The binder covered a patch of cystathionine beta-synthase (CBS), a bacterial target, made up largely of loop residues, with contributions from helix and strand. The surface offered nonpolar side chains, exposed backbone and charges of both signs.

Target sequence: MSCCSEVMTPIEASSCCTPHDTVAHAAQAMRDSGCGCAPVVEDTEHLKLVGVVTERDVCCGGAADDRRASEVRVEKIMRPVSACCGASEPVEEARRKLHEQRATCLPVADKAGGCCGTVSVHGLEKW

Starting nanobody (VHH): DVQLVESGGGLVQPGGSLRLSCVASGFFFQGYAVGWVRQAPGKGLEWVSEIYVSGTTNYADSVKGRFAISRDNAKNTLYLQMNRLKPEDTAVYYCARGELRRERIEYAGQGTQVTVSS

Predicted structure:
């Protein structure tokens, strides 16, 4: 049985954002990683998970109000983390969480609360 | 086998305090938002409070400033400190996992009775 850390898209500096980053940065992270969400971390050194931004958040929190993505900060549209996957959790638990949360993407965190990556519905279809 | 077990309820006078606890098992507790809902006699469920994975908290207006939610991930335990209790706070309090503000409860415990009466 595979665990989340084995199937996730690992976190990179270009695949996450901070609350002070722009929405444009978050959108680029989602585009470049191919995941439907970007984890929001407190800082890029320790990677403490503090939120999440999804494609829907970008659409409904910025574009729908005709605001430039470069002029809106992530903290204005990010959501608190309702659920995340543990790095050592079985993939089947991640699949269940995605369904329960009605989410296409969830952050993956270690026991210290540091973000390790993301899992997505699409990425898990292969498993 | 997700389990949530509440404790700490009891009888208290108006103005008093109680601290509820909820021990969780059967799931990765720190990876979920958790919180409290309550049911007064003859009433429906009412959302009270929740605490997110990041530690961010949210409260129903009726309890803001009086109740404090917290969690200890190392002990798989959720807490609710209830101060300045009113008779209107009388209810069975349930520890729950889910989208509680949207009344979507995935799991809940058996509840603990809180009675505020002189």
């Amino acid at each position: 049985m595979s665990c989340c850390s084995e199937v996730m898209t690992p976190i990179e500096a270009s695949s996450c954002c901070t609350p002070h980053d722009t929405v444009a940065h978050a959108a680029q992270a989602m585009r470049d990683s191919g995941c439907g969400c970007a984890p929001v971390v407190e800082d890029t050194e320790h990677l403490k998970l503090v939120g999440v931004v999804t494609e829907r958040d970008v659409c409904c929190g910025g574009a729908a109000d005709d605001r430039r993505a470069s002029e809106v900060r992530v903290e204005k549209i990010m959501r608190p983390v309702s659920a995340c996957c543990g790095a050592s959790e079985p993939v089947e638990e991640a699949r269940r969480k995605l369904h329960e949360q009605r989410a296409t993407c969830l952050p993956v965190a270690d026991k210290a609360g540091g973000c390790c990556g993301t899992v997505s519905v699409h990425g898990l279809e292969k498993w | 086998d997700v389990q949530l077990v509440e404790s700490g309820g009891g009888l208290v006078q108006p103005g008093g305090s109680l601290r509820l606890s909820c021990v969780a098992s059967g799931f990765f507790f720190q990876g979920y938002a958790v919180g409290w809902v309550r049911q007064a006699p003859g009433k429906g469920l009412e959302w009270v409070s929740e605490i997110y994975v990041s530690g961010t908290t949210n409260y129903a207006d009726s309890v803001k400033g009086r109740f404090a939610i917290s969690r200890d991930n190392a002990k798989n335990t959720l807490y609710l400190q209830m101060n300045r209790l009113k008779p209107e706070d009388t209810a069975v309090y349930y520890c729950a996992r889910g989208e509680l503000r949207r009344e979507r409860i995935e799991y809940a415990g058996q509840g603990t009775q809180v009675t505020v009466s002189s």

Numbering runs sequentially along each chain and follows no antibody scheme. All structures and outcomes came from computation, and none was measured at the bench. Each trial altered the parent sequence, meaning the best design up to that point.

Trial 1 made Y32K and Y52F in the starting nanobody, which could not be placed reliably on the target, so neither tyrosine had known partners. The modelled interaction got weaker. The variant's position was also uncertain, leaving no contacts to explain why.

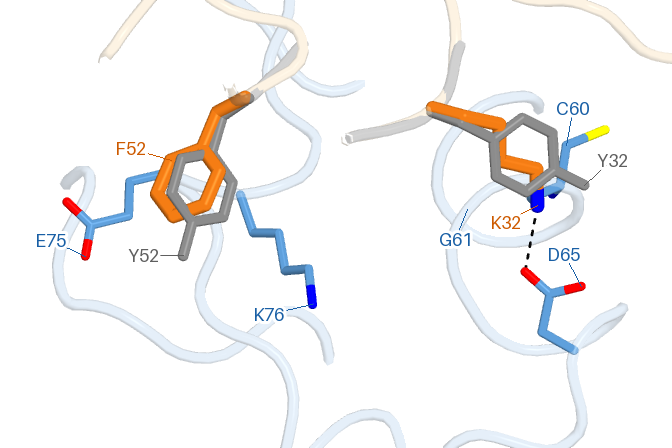
Y32K and Y52F, with the old binder laid onto the new pose, old side chains in gray, new ones in orange, and target C60, G61, D65, E75 and K76 in blue. Each close-up shows one of several predicted models, with close polar atoms joined by dashes; the description keeps to bonds found in a majority of the models.

Trial 2 introduced V53I, S54R and R104N, again at positions with no assignable contacts. These substitutions weakened the modelled interaction, and there was still no trustworthy pose to interpret.

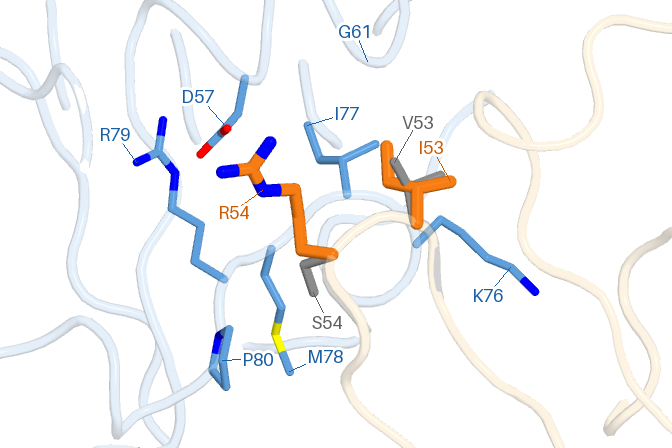
S54R and V53I with target D57, K76, M78 and P80, the old binder laid onto the new pose.

Trial 3 used G31F to put an aromatic ring on a glycine with no known partners. The modelled interaction got stronger, and this became the parent sequence. The binder now had a defined pose, with F31 lying against target C84, G86, E89 and A109 and making a main-chain hydrogen bond to the backbone of C84. The ring probably supplied an anchor that glycine could not.

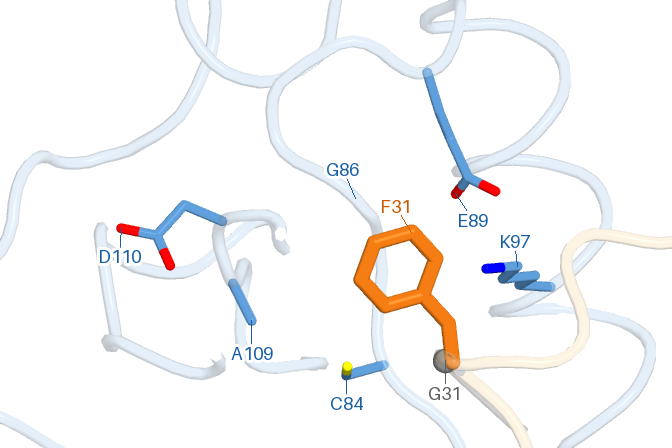
G31F with target C84, G86, E89 and A109.

Trial 4 applied S54P to a serine resting on target V50. The modelled interaction weakened, and the pose became uncertain again. Proline restricts the backbone, which may have mattered in this particular sequence, but no contacts were available to confirm that.

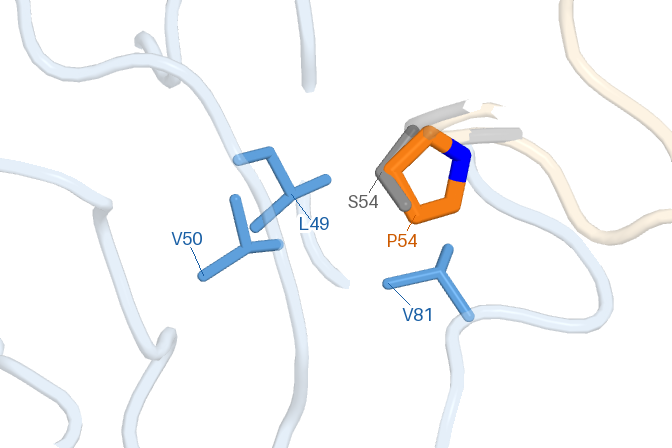
S54P with target L49, V50 and V81.

Trial 5 paired S54P with F28T, replacing the serine on target V50 and a phenylalanine against target E89. The pair strengthened the modelled interaction and was carried forward. T28 stayed against target E89 and hydrogen-bonded to both it and K97, while P54 touched target L49 and V50. Since S54P alone had lost ground, the gain pointed to F28T, whose hydroxyl probably suited those charged neighbours better than a nonpolar ring did.

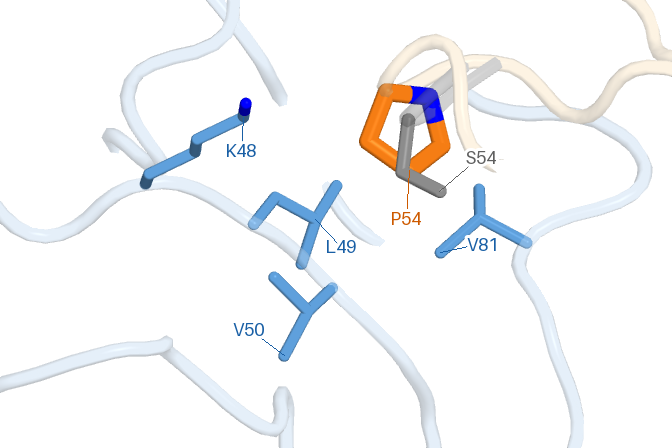
S54P with target K48, L49, V50 and V81.

Trial 6 combined Q30I, P54K and E106D. Q30 had grazed target K111, P54 had sat on target L49 and V50, and E106 had hydrogen-bonded to target Q101 near the similarly charged E100. The modelled interaction became far weaker. No dependable pose remained, and the loss could not be assigned to any one substitution.

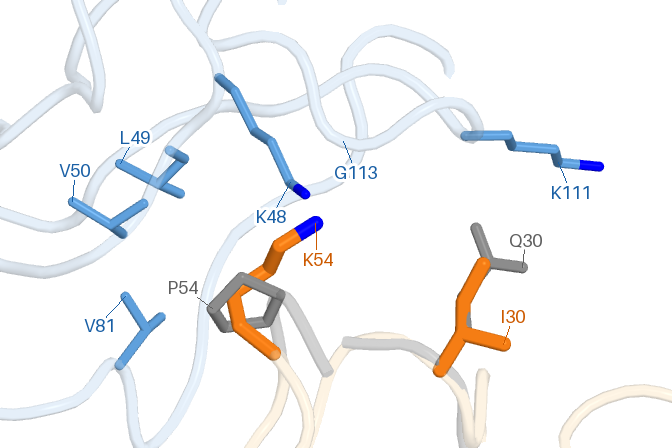
P54K and Q30I with target K48, L49, V50 and K111.

Trial 7 tested Y52W, enlarging a ring that leaned on target P80. The result was a weaker modelled interaction. Yet W52 reached target P80, V81 and S82, and binder E99 also met target S82, so the contacts did not explain the loss.

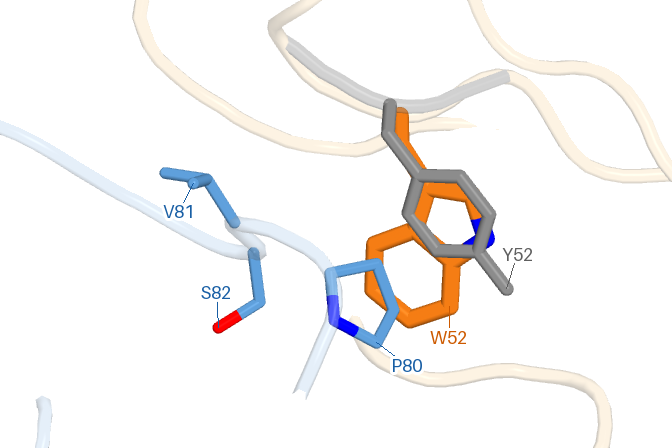
Y52W with target P80, V81 and S82.

Trial 8 made T28S, P54A and E106L. T28 had hydrogen-bonded to target E89 and K97, P54 had touched target L49 and V50, and E106 had bonded to target Q101 beside E100. The modelled interaction grew stronger, and all three entered the parent sequence. S28 kept the bond to target E89, A54 stayed on target V50, and L106 settled against target E100. Target R102 gained a salt bridge from binder E99 and a contact from binder R104. Removing an acid from beside another plausibly relieved repulsion, although E106L was never tested alone.

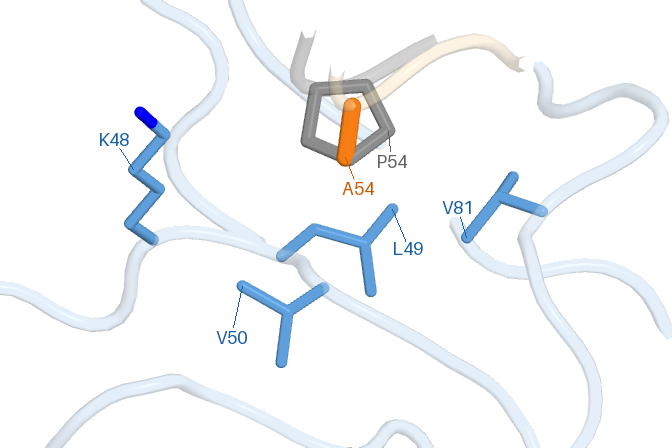
P54A with target K48, L49, V50 and V81.

Trial 9 brought in F31H, Y32L and Y52Q. F31 had covered target C84, G86, E89, A109 and D110; Y32 had lain against target A83 and K97 and hydrogen-bonded to R96; Y52 had rested on target P80 and V81. The modelled interaction weakened sharply, and the binder could no longer be placed. Changing all three rings at once probably removed too much close packing.

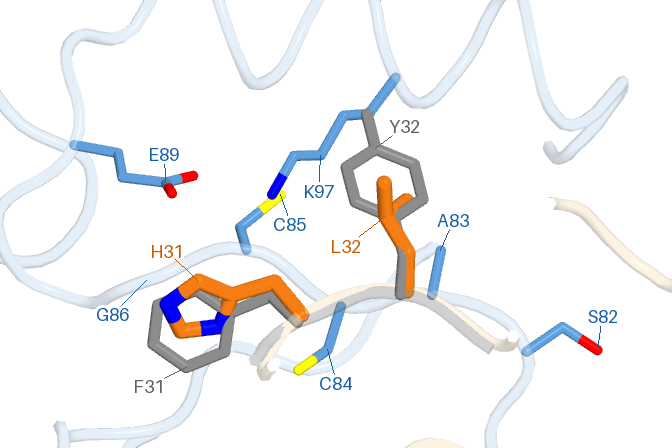
F31H and Y32L with target A83, C84, E89 and K97, the variant laid onto the earlier design's pose.

Trial 10 changed only the tyrosine on target P80 and V81, through Y52L. This left the modelled interaction far weaker. L52 touched only target P80, binder V53 lost its backbone hydrogen bond to target V81, and binder E99 lost its salt bridge to target R102. A new bond from the backbone of binder A54 to target K48 did not compensate. The flat tyrosine ring may have held neighbouring contacts in register in a way that branched leucine could not.

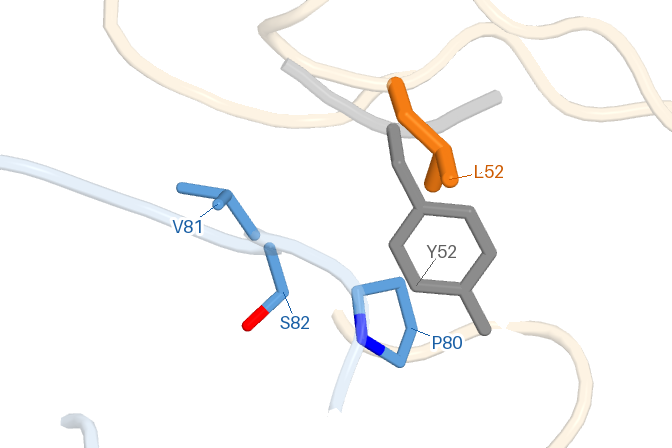
Y52L with target P80, V81 and S82.

Trial 11 joined Y32T to Y52L, replacing one tyrosine at target A83, R96 and K97 and another at target P80 and V81. A much weaker modelled interaction followed. T32 only brushed target S82, A83 and K97, and L52 kept just P80 on the target. Binder F31 lost target E89, and the salt bridge to target R102 broke. Threonine looked too short, but Y52L was already costly alone.

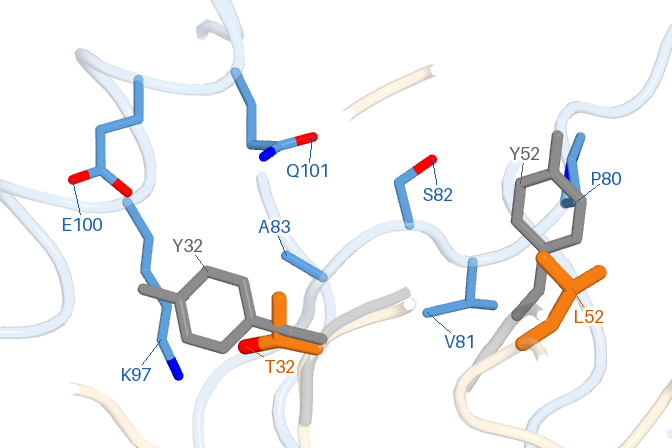
Y32T and Y52L with target P80, V81, A83 and K97.

Trial 12 replaced the same tyrosines, with the same partners, through Y32N and Y52V. Again the modelled interaction was far weaker. N32 skimmed target S82, A83 and K97, and V52 met only target P80. The same contacts with target E89 and R102 disappeared, although binder Y107 gained a hydrogen bond to target E100. The smaller side chains probably left the interface underfilled.

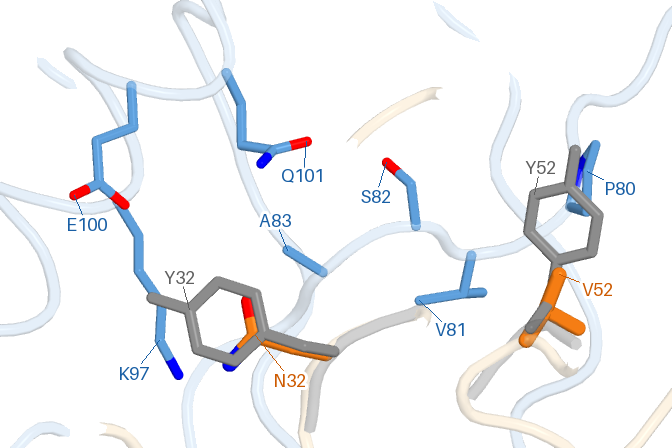
Y32N and Y52V with target P80, S82, A83 and K97.

Trial 13 made the single substitution F31M at the ring spanning target C84, G86, E89, A109 and D110. It greatly weakened the modelled interaction. M31 retained the backbone bond and contact with target C84 and G86, but lost the rest. Hydrophobicity alone was apparently insufficient without the breadth of the ring.

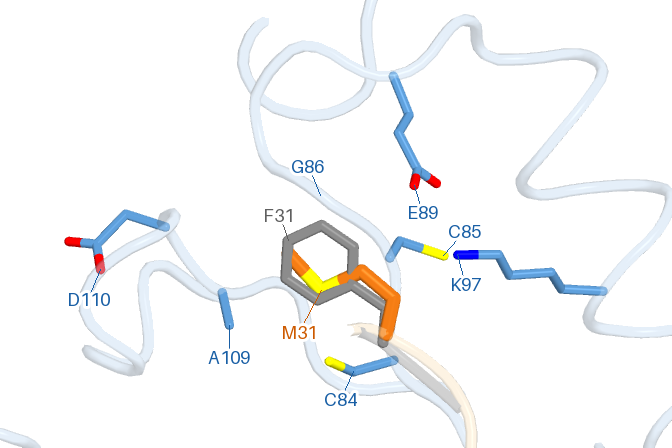
F31M with target C84, G86, E89, A109 and D110.

Trial 14 enlarged the ring around target C84 and the one on target P80 and V81, with F31W and Y52W. The modelled interaction came out far weaker. Both tryptophans kept the old partners, and W52 added target S82. However, binder Q30 and R104 lost their hydrogen bonds to the backbone of target K111 and E100, respectively, and binder E99 lost its salt bridge. The extra bulk may have displaced these surrounding polar contacts.

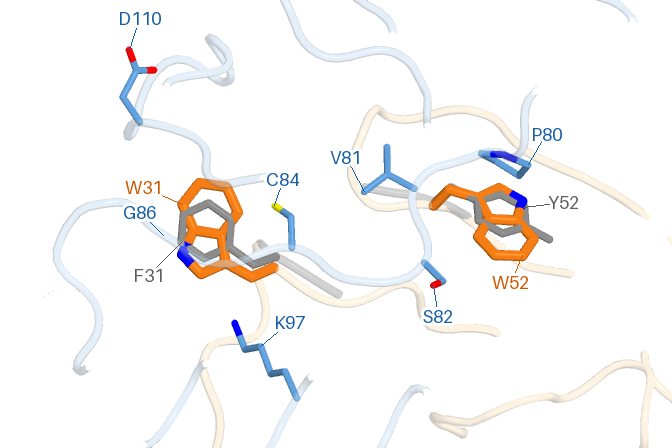
F31W and Y52W with target P80, V81, S82, C84 and D110.

Trial 15 combined Y32R, V53M and R104M. Y32 had contacted target A83, R96 and K97, V53 had paired with target V81, and R104 had bonded to the backbone of target E100 while lying against target R102. The modelled interaction got much weaker, with no reliable pose. An arginine near target R96 and K97 could have been repelled, but its effect was not isolated.

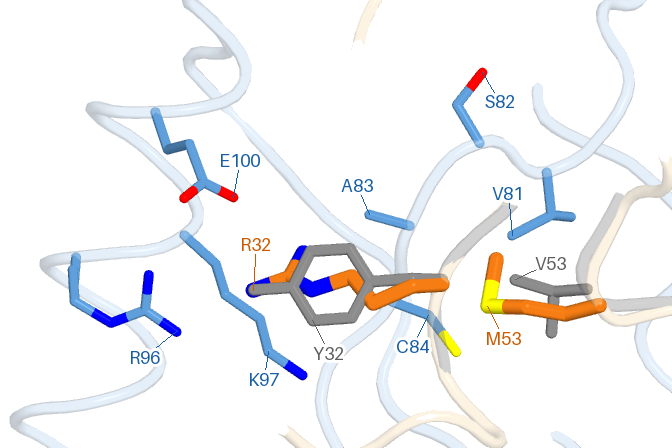
Y32R and V53M with target V81, A83, R96 and K97, the variant laid onto the earlier design's pose.

Trial 16 made Y32N and A33T, changing that same tyrosine and an alanine that nestled against target S82, bonded backbone to backbone. Together they weakened the modelled interaction severely, and the pose was uncertain. Loss of the ring or crowding by the branched threonine could have contributed.

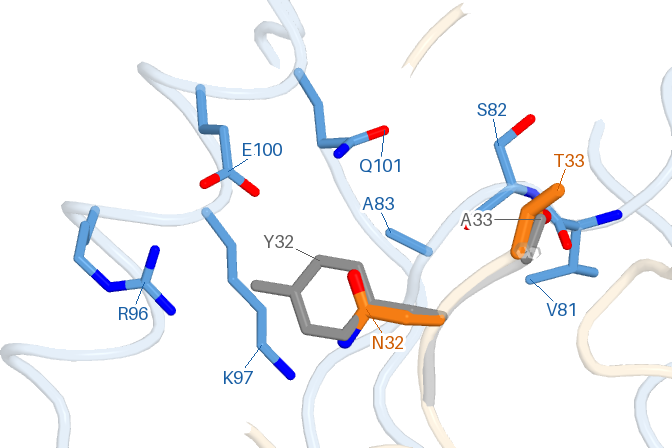
Y32N and A33T with target S82, A83, R96 and K97, the variant laid onto the earlier design's pose.

Trial 17 tested Q30S, shortening a side chain hydrogen-bonded to the backbone of target K111. The modelled interaction became weaker. S30 found no lasting partner, and binder F31 lost touch with target A109. Serine probably lacked the necessary reach.

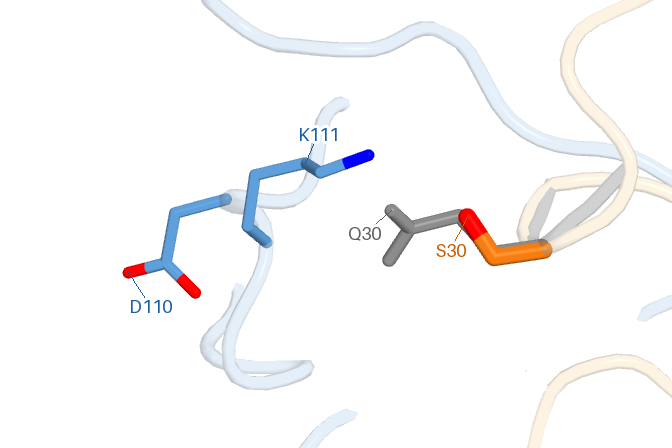
Q30S with target D110 and K111.

Trial 18 paired F31Y with Y52L, at the rings covering the target's C84 patch and its P80 and V81. The modelled interaction was much weaker. Y31 kept the backbone bond and target C84, G86 and E89, but lost A109 and D110. L52 touched only target P80, and the backbone bond to target V81 and salt bridge to target R102 vanished. Those last losses matched Y52L alone, so the cost of the added hydroxyl remained unclear.

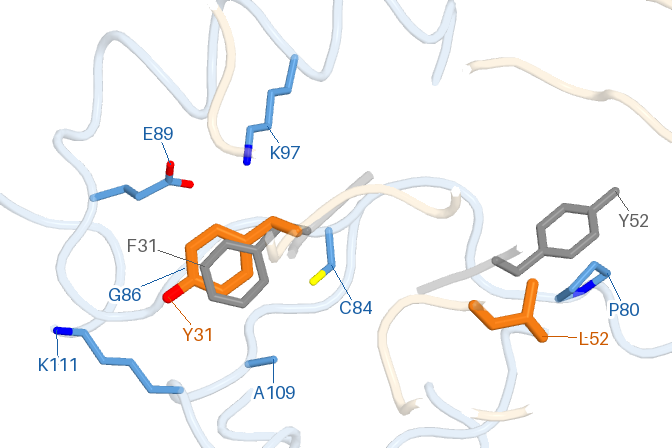
F31Y and Y52L with target P80, C84, G86, E89 and A109.

The best design was the parent sequence from trial 8, carrying F28S, G31F, S54A and E106L relative to the start. Its modelled interaction was far stronger than the starting nanobody's, and its interface was confidently predicted.

Final sequence: DVQLVESGGGLVQPGGSLRLSCVASGFSFQFYAVGWVRQAPGKGLEWVSEIYVAGTTNYADSVKGRFAISRDNAKNTLYLQMNRLKPEDTAVYYCARGELRRERILYAGQGTQVTVSS

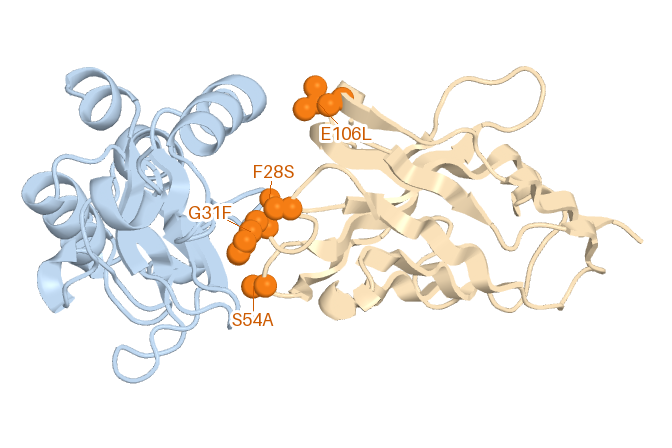
The whole final complex, with the target in pale blue, the binder in pale orange and side chains that differ from the start as orange spheres.

The predictions favored three aromatic binder residues along the target loop running through P80 to G86: phenylalanine at 31 over target C84 and its neighbours, tyrosine at 32 against target A83, R96 and K97, and tyrosine at 52 on target P80 and V81. Single substitutions supported positions 31 and 52, whereas 32 was only changed alongside others. The backbones of binder F31, A33 and V53 hydrogen-bonded to the same loop.

Around this core, the predictions favored a small hydroxyl side chain at binder position 28 for target E89, a glutamine at 30 to reach target K111, and an acid at 99 to pair with target R102. Alanine at 54 and leucine at 106, beside target V50 and E100, were favored as part of a combined change. The modelling argued against shortening Q30 or exchanging the core rings for smaller, flexible or bulkier side chains, even where a tryptophan touched more of the target.